Designing a minibinder against a Methanosarcina DUF4325 protein

A binder for this site has to cover greasy helical surface while accommodating the polar and charged groups set into it. Burying a nonpolar side chain is usually favorable, but burying a polar one costs it its water, and something has to make up for that. The target is a DUF4325 domain-containing protein from Methanosarcina, possibly a single domain of it, and the binder is an 86-residue helical minibinder. All structures and binding effects here come from computation, with no measurement behind them.

Target sequence: MGILTEERVKINVFETVGENCCVAACDGQKVYDIITAALCEDKKIEVSFADVNELTPAFLNSAIGQLYGCFPAEQIESSLLFTDISEEDEIILKRVIERAKTYFEHAYLCRKALKDVLGGEEDA

Starting binder: SDSFIKEKDREFLDIIKNKKNSEDLLNKGKDLVKEIAKNYGKSEEVGEKVYELMKELAGISPDSSIDKVVDFLLDIQFFLLFFGFN

Here is the predicted structure of the unmutated complex.
Amino acid sequence: MGILTEERVKINVFETVGENCCVAACDGQKVYDIITAALCEDKKIEVSFADVNELTPAFLNSAIGQLYGCFPAEQIESSLLFTDISEEDEIILKRVIERAKTYFEHAYLCRKALKDVLGGEEDA
Amino acid sequence: SDSFIKEKDREFLDIIKNKKNSEDLLNKGKDLVKEIAKNYGKSEEVGEKVYELMKELAGISPDSSIDKVVDFLLDIQFFLLFFGFN
Repeated sequence: MGILTEERVKINVFETVGENCCVAACDGQKVYDIITAALCEDKKIEVSFADVNELTPAFLNSAIGQLYGCFPAEQIESSLLFTDISEEDEIILKRVIERAKTYFEHAYLCRKALKDVLGGEEDA
Repeated sequence: SDSFIKEKDREFLDIIKNKKNSEDLLNKGKDLVKEIAKNYGKSEEVGEKVYELMKELAGISPDSSIDKVVDFLLDIQFFLLFFGFN
């Protein structure tokens, strides 16, 4: 069954977070939740950073980096478009994405060793 | 509250944007991890042990390039976000 709408999902980060400082991981999670719902429906997504004054790696990893643990990179990259982002912030976003992809590909054993040092009972 | 975590997330951003040299980045990163560990009820010593282990596993030293150190700090931030001390 087809949907006869012309819309794609547009996420205005400022409106989603409720302020112009996108700093905290919990605010990034709000954006992540909208993106995952859209990806599960095979939709295209535009993520607009209009009126956003500050972006942190914590926010970007929660909102975007986290996706690479749940969806194929090909799907994420063909479906997401980032708009209204400064050149400086885009550099940070790209680095965050690169490190997140590397983590999900290769760093599992390192993570396990670090949790043992912390005395965590993950997986136990 | 969220105010401590937001403060540390901003400090992290400032550290990686104000990349004076590798030694300065590594020292500031270590201090930040120690503060975060303490906030979650661990000692600063536990925070330092985690930081030094990750640095050793990544092969990072004060002689490493600034870009490698920034990538290492981003890996630290990722770890703290999803596994961390909580």

The starting binder lays helix 1 against the target's Val23, Glu54 and Pro57, while helix 4 runs past the target's Arg95 and Arg99 toward Asn61 and Tyr103. A script picks the mutations, and each candidate is built on and compared with the current lead, initially this starting design.

The first candidate, L74I in helix 4, underperforms by a wide margin in silico. The binder's Leu74 rests against the target's Pro57, Arg95 and Arg99. Isoleucine keeps Arg99 and finds Val96, but loses the other partners. The two side chains are isomers, so shape is the likely issue: isoleucine branches closer to the backbone. Leucine stays.

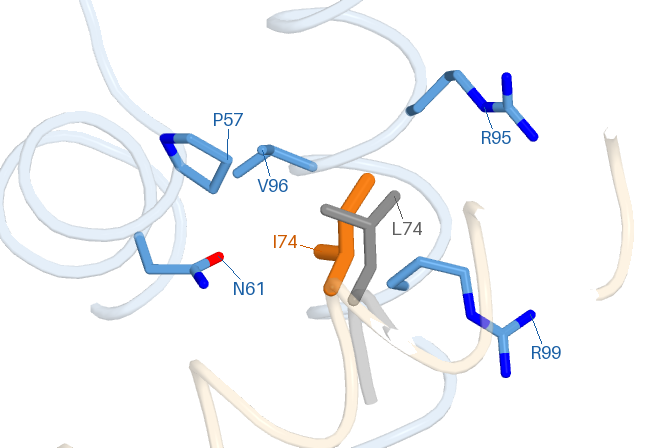
L74I beside the target's Pro57, Arg95, Val96 and Arg99, with the old side chain gray, the new one orange and target residues blue. Only one of the repeated predictions is pictured each time, with dashes for its possible hydrogen bonds; only those that persist from model to model count as bonds in the text.

With D9N in helix 1, predicted binding is improved. The binder's Asp9 only leans on the target's Ala58. Asparagine keeps that contact, adds Thr56 and hydrogen bonds to the backbone of Val23. Its amide can donate a hydrogen bond, which a charged aspartate cannot, and is cheaper to bury, so it plausibly suits this spot better. This becomes the current lead.

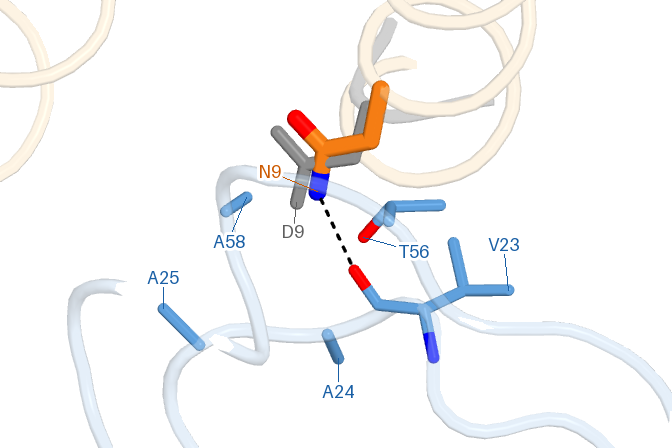
D9N with the target's Val23, Thr56 and Ala58.

D71N makes the same swap in helix 4, and predicted binding is unchanged. The binder's Asp71 forms salt bridges with the target's Arg95 and Arg99, whereas asparagine hydrogen bonds to Arg95 and still lies against Arg99. A neutral polar partner appears sufficient, perhaps because the target's nearby Glu98 offsets the value of a negative charge. The mutation is not kept.

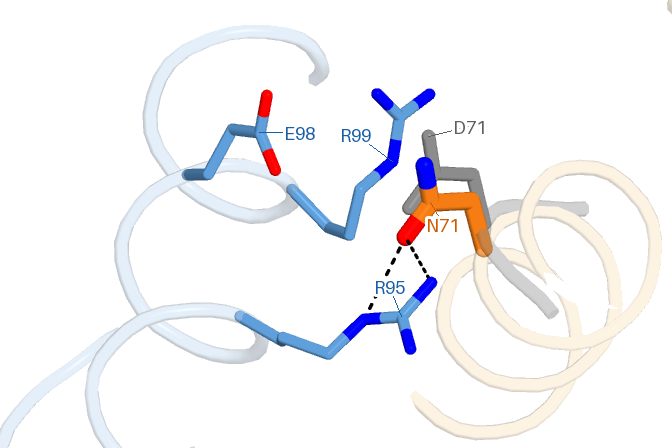
D71N near the target's Arg95, Glu98 and Arg99.

R10L, in helix 1, ranks level with the current lead. The binder's Arg10 touches the target's Val23 and forms a salt bridge with Glu54, and leucine retains only the Val23 contact. The ion pair seems to be worth little, as is common where water competes for the charges.

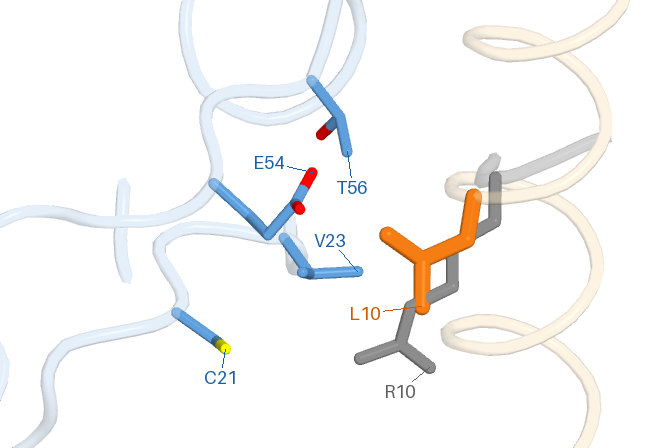
R10L beside the target's Val23 and Glu54.

R10Y also leaves predicted binding where it was. Tyrosine lies against both Val23 and Glu54 on the target, covering the same partners as arginine without a salt bridge. The position evidently has room for a ring but no particular use for one, and Arg10 remains.

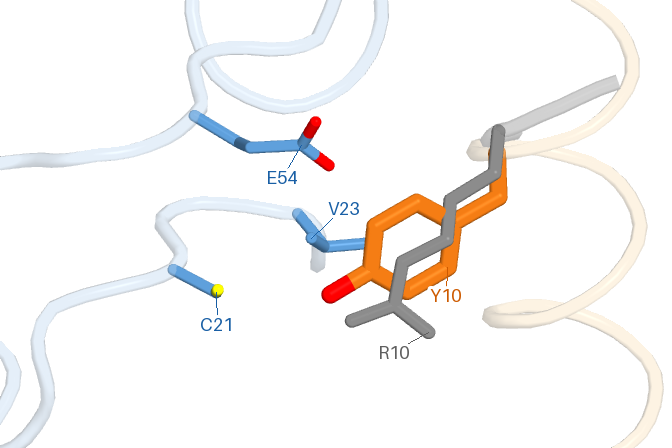
R10Y with the target's Cys21, Val23 and Glu54.

F78H in helix 4 brings a large predicted loss. The binder's Phe78 sits among the target's Asn61, Ala100, Tyr103 and Phe104, and histidine holds on to only Asn61 and Tyr103. The likely cost is placing polar ring nitrogens in a mostly nonpolar pocket with no hydrogen bond to repay their burial. The current lead stands.

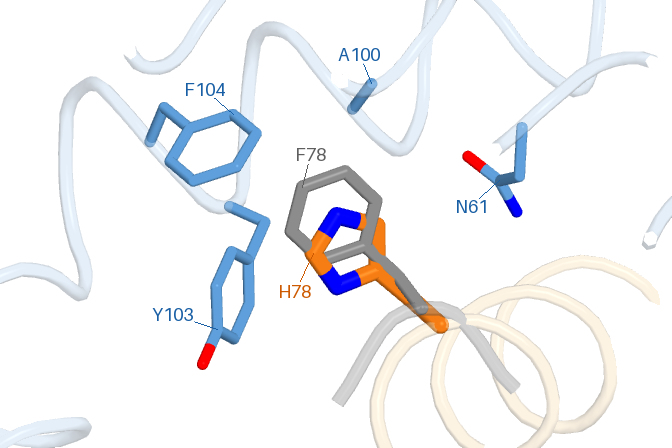
F78H among the target's Asn61, Ala100, Tyr103 and Phe104.

The next candidate combines N9Q, K42R, Q77V and L81F, and ranks far lower. The model cannot place it on the target with confidence, so there are no new contacts to read. In the current lead, Asn9 bonds to the backbone of the target's Val23, Gln77 bonds to Asn61, Leu81 fits against Ala58, Asn61 and Ser62, and the loop residue Lys42 only grazes Glu121. Lengthening one hydrogen-bonding side chain, removing another or crowding the leucine's space could each hurt, but the causes cannot be separated. None is adopted.

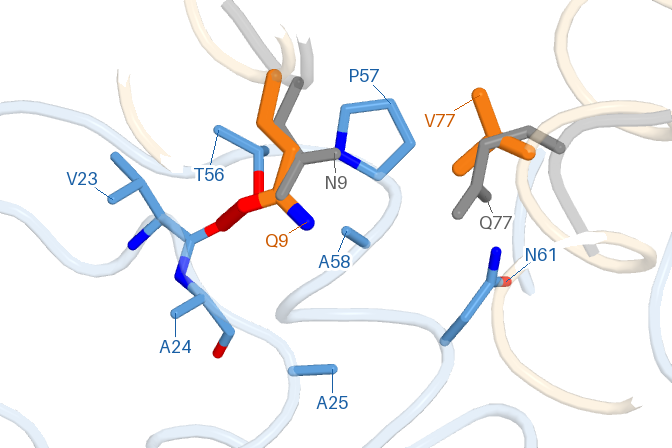
N9Q and Q77V with the target's Val23, Thr56, Pro57, Ala58 and Asn61.

R10K makes no difference to predicted binding. Lysine lies along the target's Val23 and Glu54, but does not reproduce arginine's salt bridge despite its positive charge. Every side chain tried here touches Val23, which may be all the position needs. Arginine is retained.

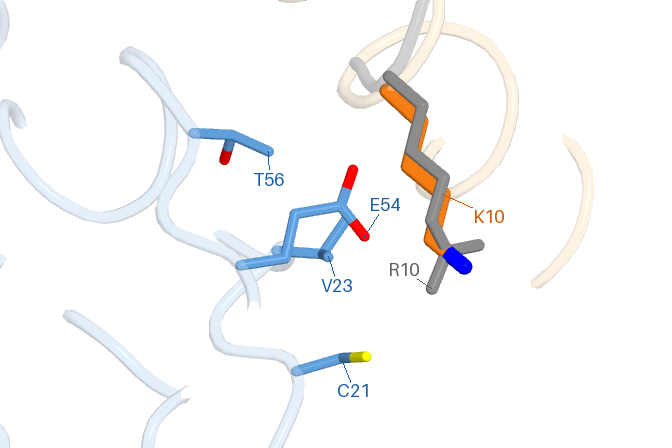
R10K next to the target's Val23, Glu54 and Thr56.

Together, K42R, V50I, F78L and F82L outperform the current lead in silico. In helix 4, Leu78 keeps the target's Asn61, Ala100 and Tyr103 but gives up Phe104. Leu82 leaves the polar Asn61, Ser62 and Gln66 that phenylalanine touched and settles against Tyr103 and Phe104. In helix 3, Ile50 meets the target's Leu118 as valine did, while Arg42 has no lasting contact.

The leucines may share the aromatic patch better than the larger rings did, although no single mutation can be credited. Since Leu78 and His78 both lose Phe104, polarity looks the better explanation for histidine's result. All four mutations are carried forward.

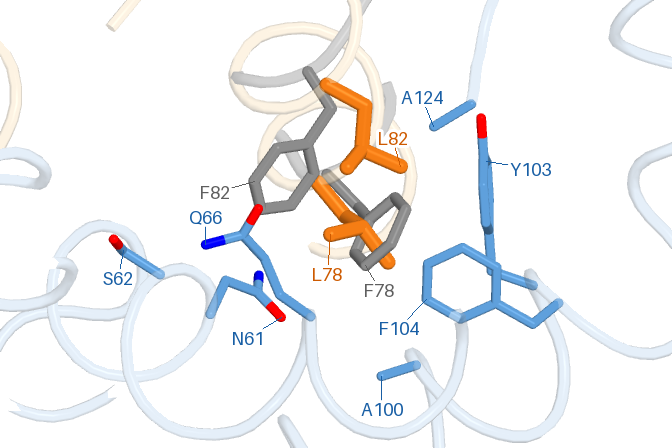
F78L and F82L with the target's Asn61, Gln66, Ala100, Tyr103 and Phe104.

L74I is tried again on this new background, and predicted binding is reduced. Isoleucine now keeps both Arg95 and Arg99 on the target, and once more trades Pro57 for Val96. That trade is common to both attempts, suggesting that leucine's reach to Pro57 matters. Leu74 stays.

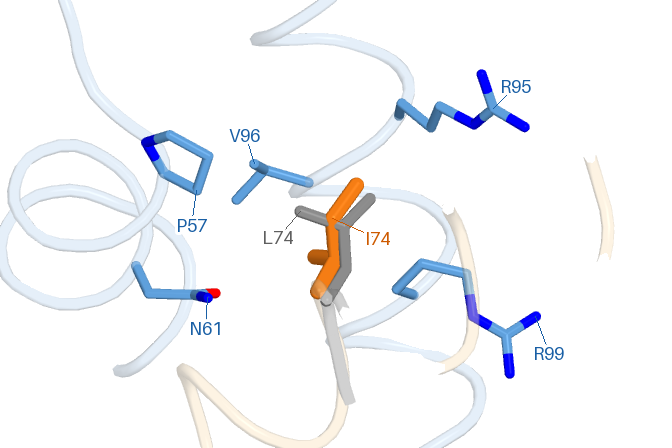
L74I on the updated binder, near the target's Pro57, Arg95, Val96 and Arg99.

N21S produces neither a predicted gain nor a loss. Neither asparagine nor serine makes steady contact with the target from this binder loop, so a neutral result is unsurprising, and the swap is dropped.

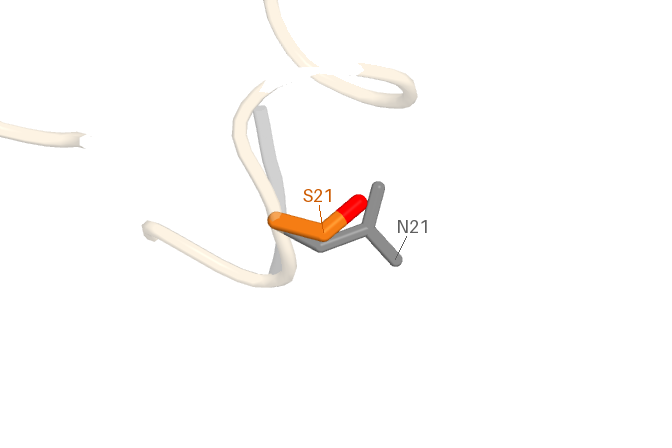
N21S, with no target residue close enough to be drawn.

L57F in helix 3 is more likely to bind, by the model. The binder's Leu57 reaches only the target's Cys110, while phenylalanine spreads across Leu109, Cys110 and Ala113. Elsewhere, the binder's Lys49 meets Val117, Ile50 meets Leu114, and Arg42 hydrogen bonds to the backbone of Leu118. The broader ring probably covers spare nonpolar surface and helps seat helix 3 against this target helix. This is now the current lead.

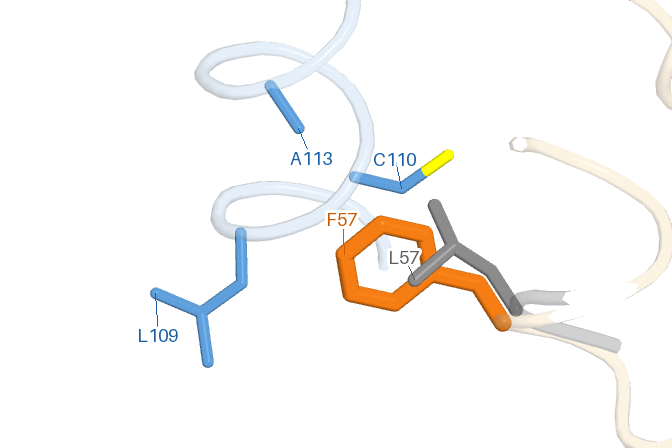
L57F against the target's Leu109, Cys110 and Ala113.

M54W, a turn away in helix 3, ranks about the same. The binder's Met54 touches the target's Leu114, and tryptophan adds Tyr103, Ala107 and Cys110. Meanwhile the binder's Phe57 loses Leu109, so the extra coverage may be offset, though the contacts do not settle this. Methionine is kept.

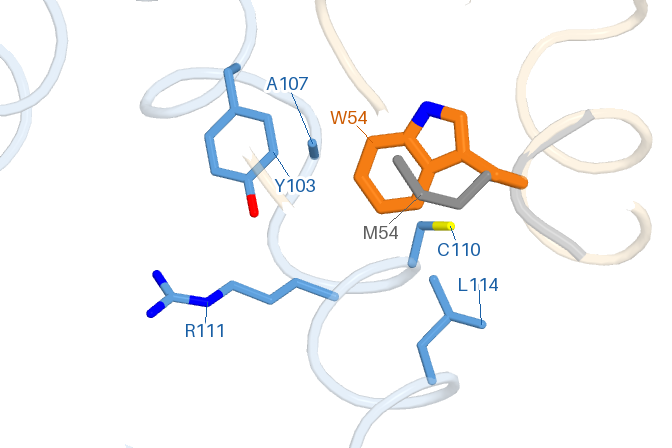
M54W with the target's Tyr103, Ala107, Cys110 and Leu114.

For I16V, F57Y, F79Y and L81V together, the result is a predicted loss. Val16 gives up isoleucine's glancing contact with the target's Pro57, and Tyr57 keeps phenylalanine's partners. Tyr79 holds the target's Leu114 and Leu118 but loses Tyr103 and Ala124. Val81 adds Ala58 to leucine's contacts, yet the binder's nearby Gln77 no longer bonds to Asn61, and Arg42 loses its backbone bond too. Extra hydroxyls on nonpolar surface or a shifted helix 4 could be responsible. The set is discarded.

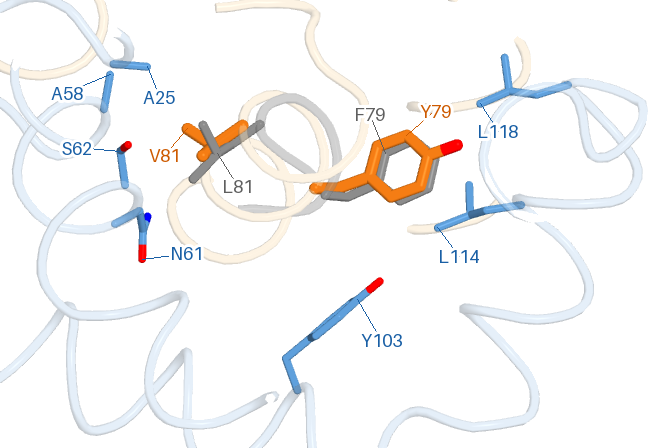
L81V and F79Y near the target's Ala58, Asn61, Tyr103, Leu114 and Leu118.

Combining V46K, L78Q, L82F and F83Y sharply reduces predicted binding. Lys46, like valine, only brushes the target's Leu118. Gln78 hydrogen bonds to Asn61 and the backbone of Val96 but loses Tyr103. Phe82 keeps Tyr103 and Phe104, loses Ala124 and returns to Asn61 and Gln66, while Tyr83 leaves Leu118 for Arg111 and Lys115. Helix 3 also loosens, with Lys49 and Ile50 coming off the target's Val117 and Leu114. A polar residue at binder position 78 is a suspect, given the histidine result, but it is not isolated here. The current lead is unchanged.

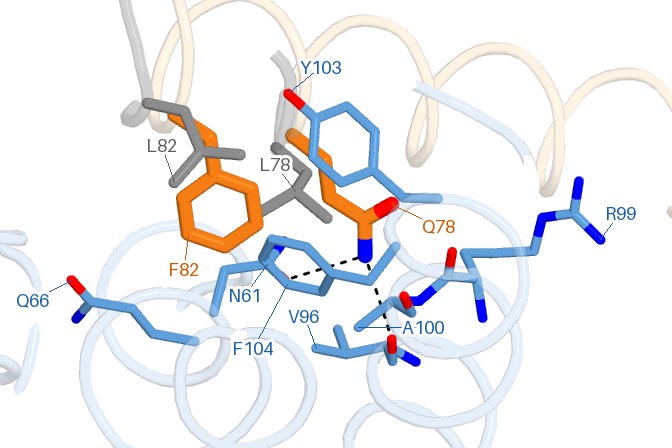
L78Q and L82F among the target's Asn61, Val96, Ala100, Tyr103 and Phe104.

K6R in helix 1 performs on a par with the current lead in silico. Arginine keeps lysine's contacts with the target's Val23 and Ala24 and adds salt bridges to Glu19 and Asp27. As at binder position 10, ion pairs along this helix seem to count for little, so Lys6 stays.

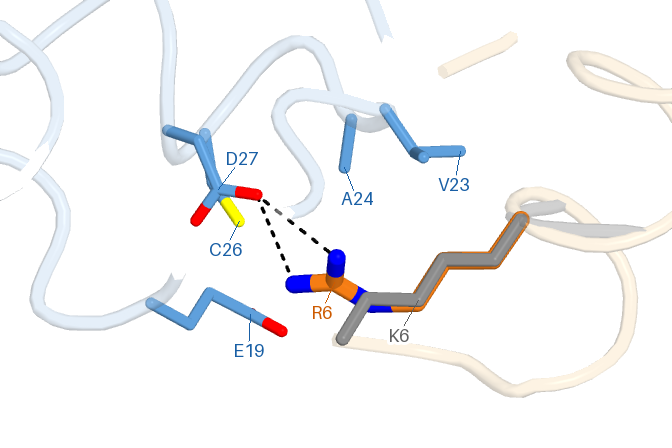
K6R with the target's Glu19, Val23, Ala24 and Asp27.

With D67E in helix 4, predicted binding holds steady. Both acids make a salt bridge and a backbone hydrogen bond with the target's Arg95. The flexible arginine presumably accommodates either length, and aspartate is retained.

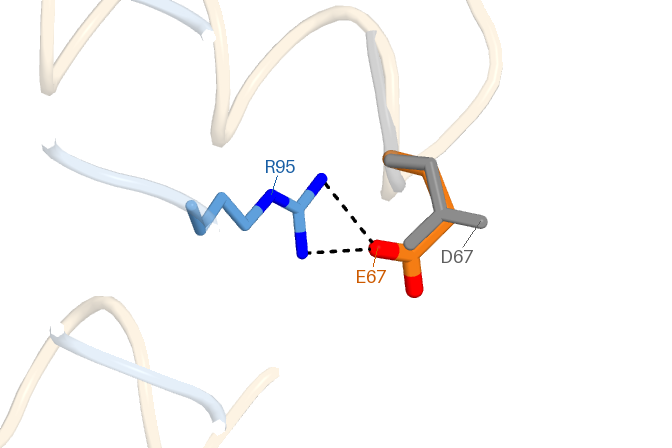
D67E beside the target's Arg95.

The best design overall is the L57F candidate, which carries D9N, K42R, V50I, L57F, F78L and F82L. It ranks far higher than the starting binder, and its interface is predicted with confidence.

Final binder: SDSFIKEKNREFLDIIKNKKNSEDLLNKGKDLVKEIAKNYGRSEEVGEKIYELMKEFAGISPDSSIDKVVDFLLDIQLFLLLFGFN

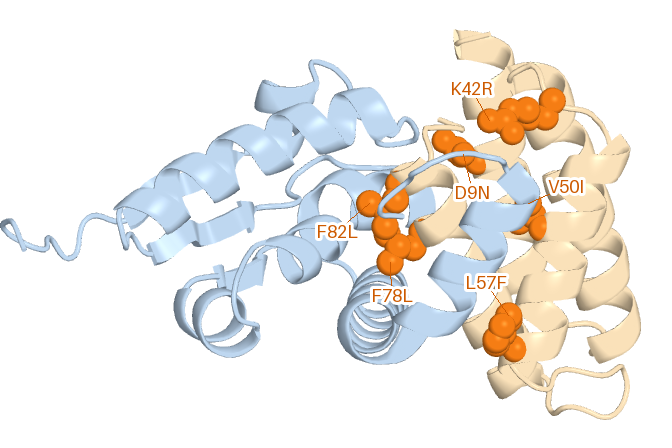
The final complex, with the target pale blue, the binder pale orange and side chains that differ from the start shown as orange spheres.

The predictions favor a binder that covers this target's nonpolar surface with well-fitted side chains. In helix 4, they favor leucine at 74, reaching the target's Pro57, and a nonpolar residue at 78 beside Ala100 and Tyr103. Leucines at 78 and 82 do well, with the caveat that they arrived alongside other mutations. The target helix from Leu109 to Leu118 is best served by phenylalanine at binder position 57, with Ile50, Phe79 and Phe83 covering more of it in the final model.

Among polar residues, the predictions favor asparagine at binder position 9, bonding to the backbone of the target's Val23. The binder's Gln77 and Leu81, both against the target's Asn61, are prudent to keep, although they were changed only in groups. Binder positions 6, 10, 67 and 71 tolerate the substitutions tried, and adding or removing salt bridges there leaves predicted binding unchanged. The things to avoid are isoleucine at 74, polar side chains at 78, and the assumption that extra bulk or another ion pair will by itself bring a predicted gain.